Nanobody substitutions against a bacterial DUF4097 domain-containing protein

The target is a DUF4097 domain-containing protein from Bacteria, and the sequence shown may be only one domain of it.

Target sequence: MRHLPAIGLLVLAALPLTAQETRFTPALKAGDRLAISNINGSVTVTRTSGSTAEVVVTKTVKKGDGNLVKAIMEEDAGVVRVCTIYLNRDPDRTTCAGRNSIERGKGKELEVEMRYDVRVPSGVVFEGGTVNGEMSVRGLDRPATVNTVNGSITFDGAGASELQTVNGAITASFDRTGWVGASNIRTVNGAITLTLPSDASLEVSGSTVSGGVTSDFNVTTSGRWGPKRFSGTIGGGGRSLELETVNGAITIRKK

Starting nanobody sequence: QVQLQESGGGLVQPGGSLRLSCAASGDISNIYSVGWYRQAPGHQRELVAVKRSGKPPNYTESVKGRFTISRDNARKMVYLQMNSLKPEDTAVYYCNAVTITVDFPRITYDPYWGQGTQVTVSS

Here is the predicted structure of the unmutated complex.
Amino acid sequence: MRHLPAIGLLVLAALPLTAQETRFTPALKAGDRLAISNINGSVTVTRTSGSTAEVVVTKTVKKGDGNLVKAIMEEDAGVVRVCTIYLNRDPDRTTCAGRNSIERGKGKELEVEMRYDVRVPSGVVFEGGTVNGEMSVRGLDRPATVNTVNGSITFDGAGASELQTVNGAITASFDRTGWVGASNIRTVNGAITLTLPSDASLEVSGSTVSGGVTSDFNVTTSGRWGPKRFSGTIGGGGRSLELETVNGAITIRKK
Amino acid sequence: QVQLQESGGGLVQPGGSLRLSCAASGDISNIYSVGWYRQAPGHQRELVAVKRSGKPPNYTESVKGRFTISRDNARKMVYLQMNSLKPEDTAVYYCNAVTITVDFPRITYDPYWGQGTQVTVSS
């Protein structure tokens, strides 16, 4: 009978507690929406040339029972949602739904990171957020909605409907300004840096409470004794773009 | 909507103490962070202290060890205890709150401000 040297072989098992992958590959067509909702961990988004979205979620268990934290996918009429759910307070949870359905992995007994790597097909509308993590979104060809709370946002793409954090900077570069709809870029504790093409055409406005406003485009500033506000028509005008922070500078650059 | 009202400002001599209070009302269930900012004449408003849900407080360097932010959820109050006050602490102090609304896939925040309370430190 052959006995495996149990000692030498076991070095392997101790390490899997640190990472697991879950992969989702929904088919999405132009005009469909892909929505990502996370809590603890970063989200990285890029565009893909194929028609299949890819959402790879890497779970790293730092403390507690990792089976209490899962990524799930839901499909509904032109919308795919992938979200992180927590079972420690709601063991029967099977859905992403509801305004207050996000469970933070709070508590001294559970610490689990869920890192999202997302590939978005051309023409698909991305909406996504986390709470404790960075958002990195690159190369999208439709306006996106991107949110975090404790983390910075780095965005490069055709444009955005919303870029929002609370504790972090927002660095954004738009390729075009002719998209339909208004745009908002907001933080509380962080700077906003927006780079626009030299032929940009839009209405810009914004404010900061504690920080300066610098723009390569002509804007009118006001609030000489208090919070700084600005507004301006860039090029031929058009869609409105609003930039707001509380504690941070606002910088608008020309490519 | 969140409404914030500061109180407790006043005139104090250097080395003295004040406690600022901020009463919060309205839709306060979604408050993520509370904070205090101050604005001296001729200066921009600056962060003094912030307390985020589940995190330790953070302070601007010039007030560390002298100022303490705290929150009483039962009384719906936010406090700023200011000790060892200096003339450079003279400013209007503003209470701030940030709410977070989570509606998958969106996370939305809104900041709210009080009207301010004057603190004057002079000999």
């Amino acid at each position: 009978m052959r006995h495996l040297p149990a000692i030498g072989l076991l070095v392997l098992a101790a390490l899997p507690l640190t990472a697991q992958e879950t992969r989702f590959t929904p088919a999405l067509k132009a005009g469909d929406r892909l929505a990502i909702s996370n809590i603890n961990g970063s989200v990285t988004v890029t565009r893909t040339s194929g028609s299949t979205a890819e959402v790879v979620v890497t779970k790293t268990v730092k403390k507690g029972d990792g089976n209490l934290v899962k990524a799930i996918m839901e499909e509904d009429a032109g919308v795919v949602r992938v979200c992180t759910i927590y079972l420690n307070r709601d063991p029967d949870r099977t859905t992403c739904a509801g305004r207050n359905s996000i469970e933070r992995g709070k508590g001294k007994e559970l610490e689990v990171e869920m890192r999202y790597d997302v590939r978005v097909p051309s023409g698909v509308v991305f909406e996504g957020g986390t709470v404790n993590g960075e958002m990195s979104v690159r190369g999208l060809d439709r306006p996106a909605t991107v949110n975090t709370v404790n983390g910075s946002i780095t965005f490069d793409g055709a444009g955005a409907s919303e870029l929002q954090t609370v504790n972090g900077a927002i660095t954004a570069s738009f390729d075009r300004t002719g998209w339909v709809g208004a745009s908002n870029i907001r933080t509380v504790n962080g700077a906003i840096t927006l780079t626009l093409p030299s032929d940009a055409s839009l209405e810009v406005s914004g404010s900061t409470v504690s920080g300066g406003v610098t723009s390569d485009f002509n804007v009118t500033t006001s609030g000489r004794w208090g919070p700084k506000r600005f507004s301006g028509t860039i090029g031929g005008g058009g869609r409105s773009l609003e930039l707001e922070t509380v504690n941070g500078a606002i910088t608008i650059r020309k490519k | 909507q969140v409404q914030l009202q500061e109180s407790g400002g006043g005139l104090v001599q250097p080395g003295g103490s004040l406690r600022l209070s901020c009463a919060a009302s309205g839709d306060i269930s979604n408050i993520y962070s509370v904070g205090w900012y101050r604005q001296a004449p001729g200066h921009q408003r600056e962060l003094v202290a912030v307390k985020r849900s589940g995190k330790p407080p953070n302070y601007t360097e010039s007030v560390k060890g002298r100022f303490t932010i705290s929150r009483d959820n039962a009384r719906k109050m936010v406090y700023l205890q200011m000790n060892s006050l200096k003339p450079e602490d003279t400013a209007v102090y503003y209470c701030n709150a940030v709410t977070i609304t989570v509606d998958f896939p969106r996370i939305t925040y809104d900041p709210y401000w009080g009207q301010g309370t004057q603190v004057t430190v002079s000999s």

No experiment has tested any structure or effect described here; all of them are predictions from computer models.

The first mutant carries F104N + Y109L, both in CDR3. In the starting design, Phe104 rests against the target's Ser37 and Cys96. Tyr109 lies against the target's Gln164, Thr165, Val166 and Val188, and its side chain hydrogen-bonds to the backbone of Thr165. What happens when both rings go?

The pair is predicted to impair binding, so the starting design remains the best design so far. The model settles on no reliable position for either new side chain, so the contacts cannot explain the result. Losing two aromatic rings at once may be the cost, but the pair does not show which loss matters more.

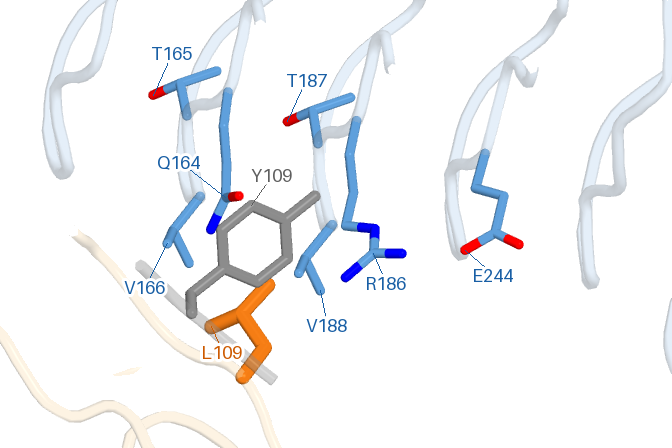
Close-up of Y109L, with the old side chain in gray, the new one in orange and target residues in blue, including Gln164, Val166, Arg186 and Val188. Dashes in these pictures mark polar contacts in a single prediction; some don't hold up in repeat predictions, and the text doesn't count them.

Next, I100L is tried alone. Ile100, in CDR3, sits against the target's Val149. Does it matter which of two equally large nonpolar side chains is used?

Predicted affinity is essentially unchanged, and the substitution is not kept. Leu100 still touches Val149, which fits a swap that alters shape but neither size nor polarity.

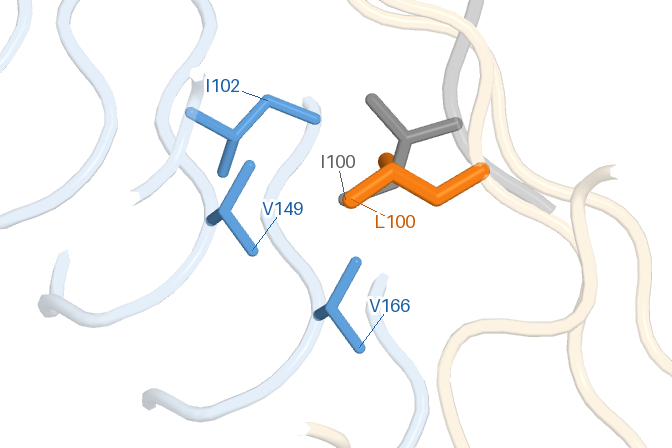
Close-up of I100L beside the target's Ile102, Val149 and Val166.

Now take T101Y + Y109F, again in CDR3. Thr101 only grazes the target's Arg99, while Tyr109 has the contacts described above, including its hydrogen bond to Thr165. Can Tyr109 give up its hydroxyl while Thr101 gains a ring?

Predicted binding is far stronger, and this mutant becomes the best design so far. Phe109 keeps its neighbors and adds the target's Arg186 and Thr187, with a hydrogen bond from its own backbone to Arg186. Tyr101 has no lasting contact with the target. The contacts therefore point to Phe109, perhaps because a purely nonpolar ring suits this site, but the two substitutions were not separated.

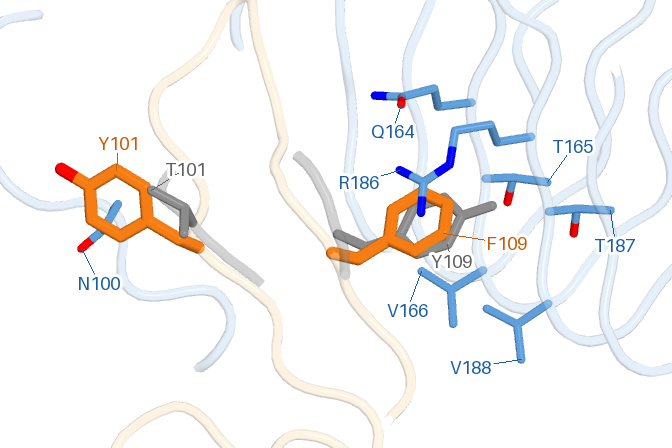
Close-up of Y109F and T101Y with the target's Asn100, Gln164, Val166, Arg186 and Val188.

Y32Q turns to CDR1. In the best design so far, Tyr32 touches the target's Ile102, Val149 and Val166 and hydrogen-bonds to Asn150 and Asn167. What if a polar, non-aromatic side chain replaces it?

Little changes in the prediction, and Tyr32 stays. Gln32 keeps only the contact with Ile102, so the contacts alone would suggest a loss that the prediction does not show.

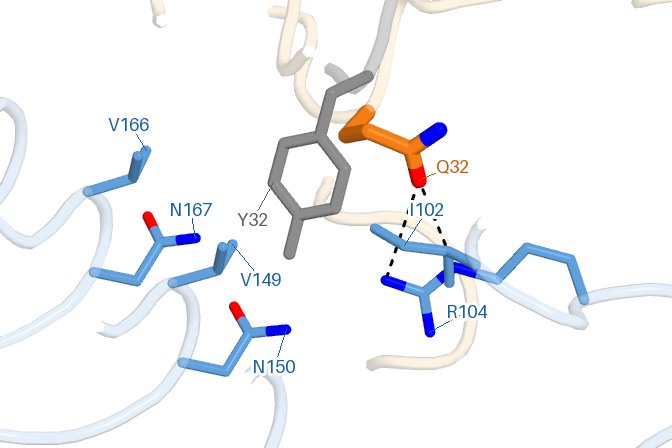
Close-up of Y32Q near the target's Ile102, Val149, Asn150, Val166 and Asn167.

The next mutant combines F104Y + F109L. Phe104 now lies among the target's Ser37, Ile39, Gly129, Thr130 and Val131. Phe109 covers the stretch from Gln164 to Val166 and from Arg186 to Val188. How does the interface take a hydroxyl at one position and the loss of a ring at the other?

The mutant is expected to hurt binding badly, and it is set aside. Neither new side chain has a dependable modelled position. Leucine lacks the flat ring of phenylalanine, which may matter at 109, but the share owed to F104Y is unknown.

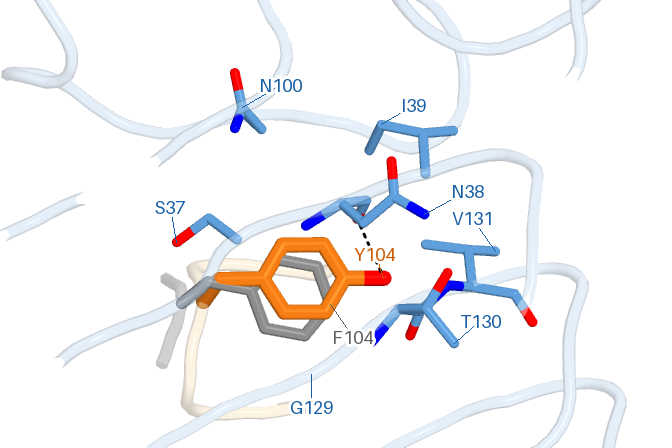
Close-up of F104Y with the target's Ser37, Ile39, Gly129, Thr130 and Val131.

R106H + F109L comes next. Arg106, in CDR3, forms a salt bridge with the target's Glu162, and Phe109 has the same broad contacts as before. What follows when a firmly charged side chain and a ring are replaced together?

Predicted affinity is much lower, and the best design so far stands. Again the model places neither new residue with confidence. Histidine carries a full positive charge less reliably than arginine, so a weaker attraction to Glu162 may add to the loss of the ring, though the pair cannot divide the blame.

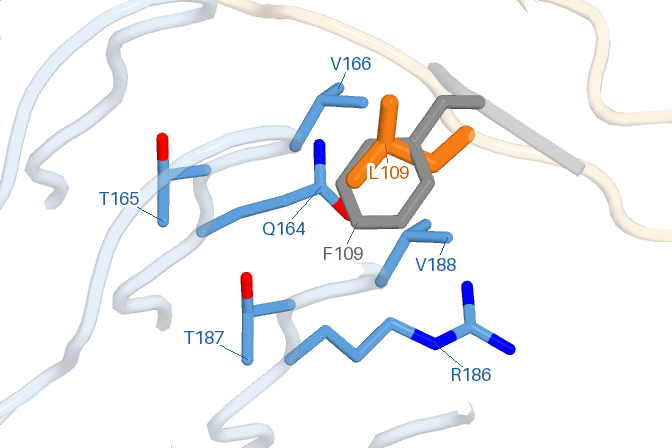
Close-up of F109L with the target's Gln164, Thr165, Val166, Arg186, Thr187 and Val188.

I100V returns to the residue resting on the target's Val149, this time alone. Is a slightly smaller nonpolar side chain any different?

This substitution is predicted to improve binding, and it is carried forward. Val100 touches the same Val149, so the listed contacts do not account for the gain. The smaller side chain may simply fit better.

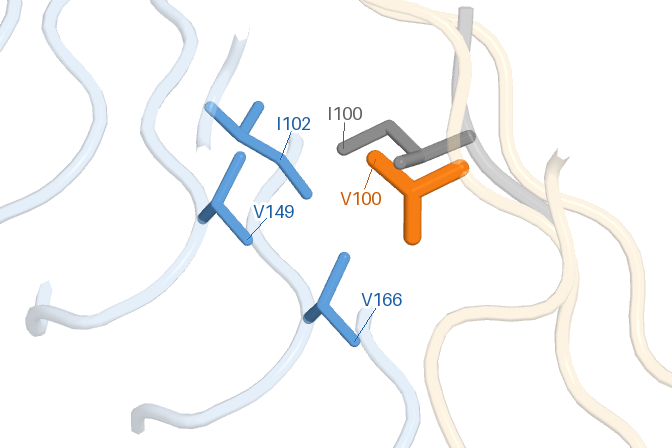
Close-up of I100V beside the target's Ile102, Val149 and Val166.

T99S, also in CDR3, changes a residue with no lasting contact with the target. Can trimming one methyl group there have any effect?

Predicted binding is weaker, and Thr99 is retained. Ser99 does not touch the target either. Elsewhere, Tyr32 loses its contact with the target's Val166 and its hydrogen bond to Asn167, and Tyr37 loses one to Asn247. Those losses fit the result, but how this substitution would cause them is not clear.

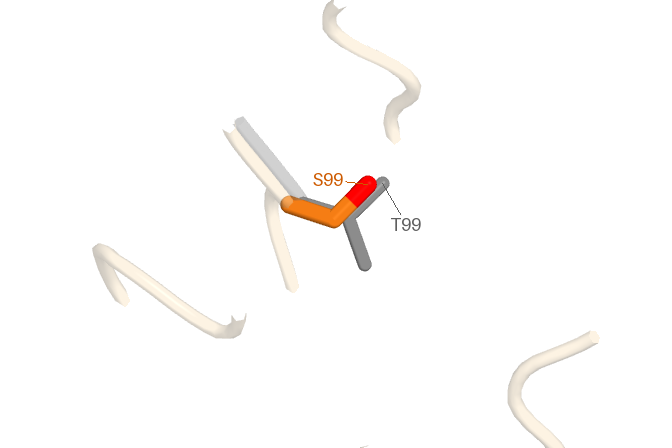
Close-up of T99S, where no target residue is close enough to be drawn.

R106L + I107N changes two neighbors in CDR3. In the best design so far, Arg106 sits only loosely near the target's Glu127, Thr145, Asn147 and Glu162. Ile107 rests on Asn147, Val149 and Gln164, and its backbone hydrogen-bonds to Gln164. What if the charge goes from one and the nonpolar surface from the other?

The pair is expected to hurt, and neither substitution is kept. Leu106 touches Thr145, while Asn107 hydrogen-bonds to Asn147 and to the backbone of Thr130. These new hydrogen bonds do not appear to repay what is lost, possibly the nonpolar contact of Ile107, but the two effects remain mixed.

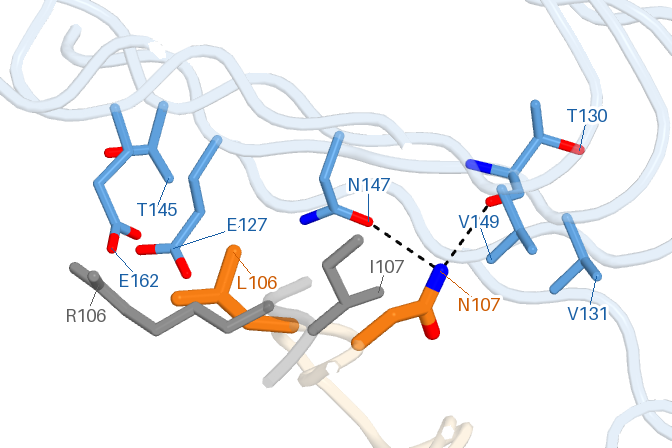
Close-up of I107N and R106L with the target's Glu127, Thr130, Thr145, Asn147, Val149 and Glu162.

R106K tests position 106 alone, starting from the same loose placement near Glu127, Thr145, Asn147 and Glu162. Is another positively charged side chain an adequate stand-in?

Predicted affinity stays about level, so Arg106 remains. Lys106 hovers near Thr145, Asn147 and Glu162. Keeping the positive charge near acidic residues probably explains why so little changes.

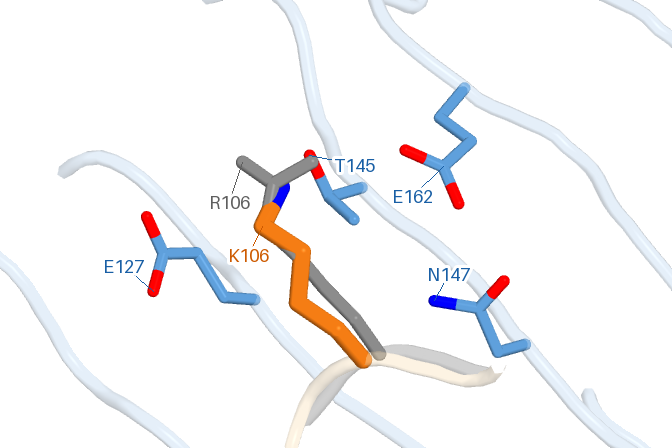
Close-up of R106K with the target's Glu127, Thr145, Asn147 and Glu162.

Y32F + I107Q joins CDR1 to CDR3. Tyr32 has its contacts with Ile102, Val149 and Val166 and its hydrogen bonds to Asn150 and Asn167; Ile107 rests on Asn147, Val149 and Gln164. What happens without the hydroxyl at 32 and with a polar side chain at 107?

Predicted binding is far weaker, and the mutant is dropped. Neither new residue is placed reliably. Putting a polar side chain where Ile107 touches Val149 may be costly, but Y32F could contribute too.

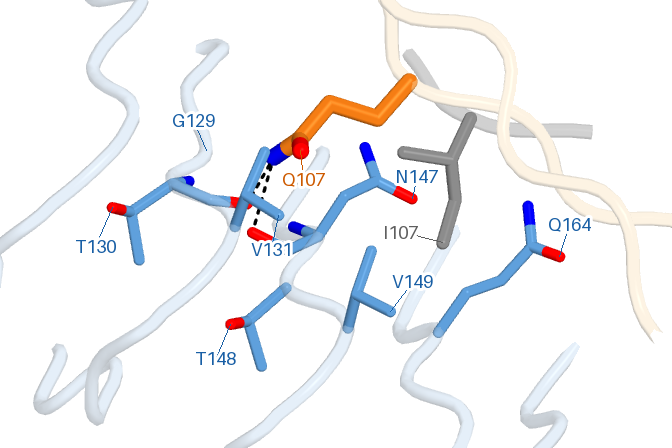
Close-up of I107Q with the target's Thr130, Asn147, Val149 and Gln164.

Y101E + D103E places two acids in CDR3, where neither Tyr101 nor Asp103 has a lasting contact with the target. Could negative charge find a partner here?

The prediction barely moves, and the pair is not adopted. Glu101 forms a salt bridge with the target's Arg99, and Glu103 also touches Arg99. Opposite charges explain the pairing, yet it brings no predicted gain; Phe104 meanwhile loses its contact with Ile39.

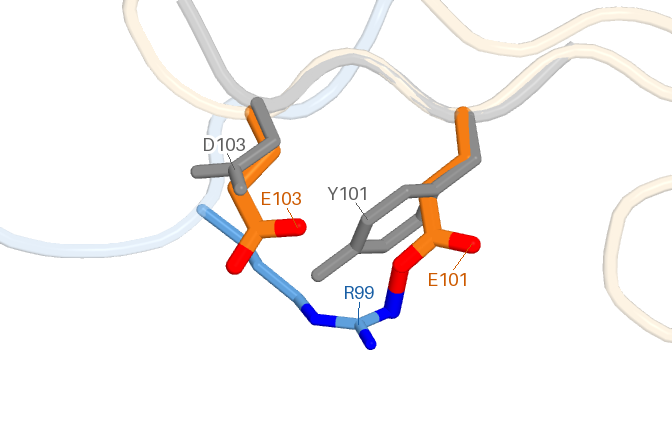
Close-up of Y101E and D103E with the target's Arg99.

S53Y + V100T pairs CDR2 with CDR3. Ser53 has no lasting contact with the target, and Val100 rests on Val149. Does a larger ring at 53 combine well with a more polar side chain at 100?

The mutant is predicted to impair binding, so both original residues stay. Tyr53 only brushes the target's Glu103, and Thr100 touches Ile102 instead of Val149. Threonine is close to valine in size but more polar, a plausible drawback here, although S53Y may also play a part.

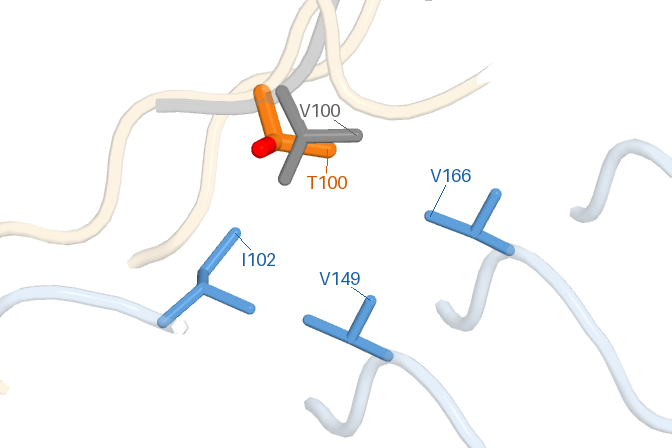
Close-up of V100T with the target's Ile102, Val149 and Val166.

F104L + P111V changes two nonpolar CDR3 residues. Phe104 lies among Ser37, Ile39, Gly129, Thr130 and Val131, and Pro111 rests on the target's Val246. Can both sites accept a different nonpolar side chain?

Together they are expected to help, and the mutant becomes the best design so far. Leu104 keeps all those neighbors except Val131, and its backbone gains a hydrogen bond to Ser37. Val111 still touches Val246. Both sites evidently tolerate the change in shape, but the gain cannot be assigned to either one.

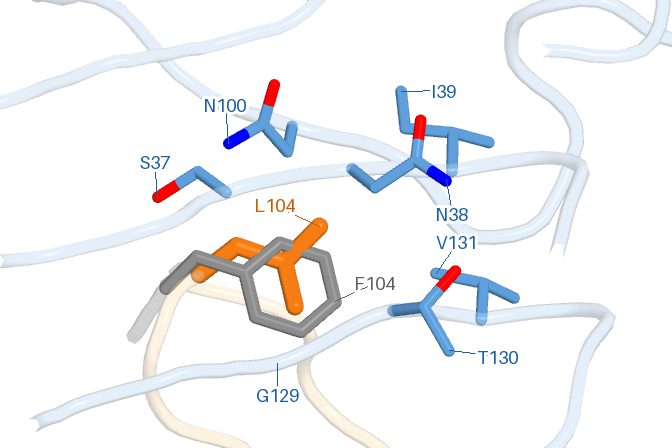
Close-up of F104L with the target's Ser37, Ile39, Gly129, Thr130 and Val131.

I107G + F109M again changes two CDR3 residues. Ile107 rests on Asn147, Val149 and Gln164, while Phe109 touches Gln164, Val166, Arg186, Thr187 and Val188; each also makes a backbone hydrogen bond, to Gln164 and Arg186 respectively. What if one side chain is removed and the other made flexible?

Predicted affinity is lower, and neither substitution is kept. Both backbone hydrogen bonds survive, and Met109 retains every neighbor of Phe109. Gly107 has no side chain to cover Asn147 and Val149, a likely part of the loss, though the switch from ring to flexible chain may matter as well.

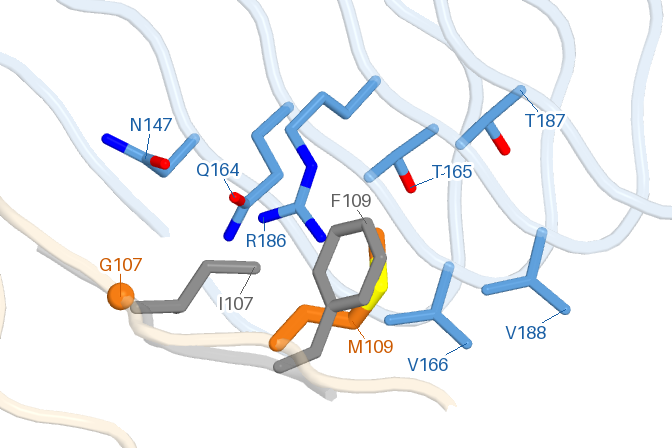
Close-up of F109M and I107G with the target's Asn147, Gln164, Val166, Arg186 and Val188.

The overall best design therefore carries T101Y, Y109F, I100V, F104L and P111V, and its predicted binding is far stronger than that of the starting design.

Final nanobody sequence: QVQLQESGGGLVQPGGSLRLSCAASGDISNIYSVGWYRQAPGHQRELVAVKRSGKPPNYTESVKGRFTISRDNARKMVYLQMNSLKPEDTAVYYCNAVTVYVDLPRITFDVYWGQGTQVTVSS

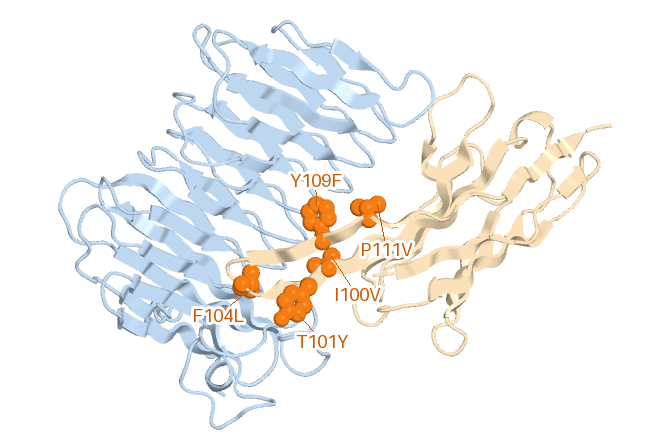
The whole final complex, with the target in pale blue, the binder in pale orange and the side chains that differ from the start as orange spheres.

What, then, does this target want from a binder? The predictions favor a CDR3 that carries most of the interface. At 109 they favor phenylalanine, against the target's Gln164, Val166 and Arg186 to Val188; leucine and methionine appear only in weaker mutants, always with a partner substitution. At 107, isoleucine looks best, since asparagine, glutamine and glycine all accompany losses, again in pairs. Position 100 suits a compact nonpolar side chain beside Val149: valine is predicted to beat isoleucine, and leucine merely matches isoleucine.

At 104, beside Ser37, Ile39 and Thr130, a nonpolar side chain seems wise, with leucine doing well alongside P111V. At 106, a positive charge near Glu127 and Glu162 is the safer choice, and lysine serves about as well as arginine. Position 32 tolerates glutamine, and 101 accepts glutamate alongside D103E, so neither looks decisive. Thr99 is worth keeping even though it does not touch the target. Above all, the predictions advise against polar or missing side chains at 107 and against giving up the ring at 109.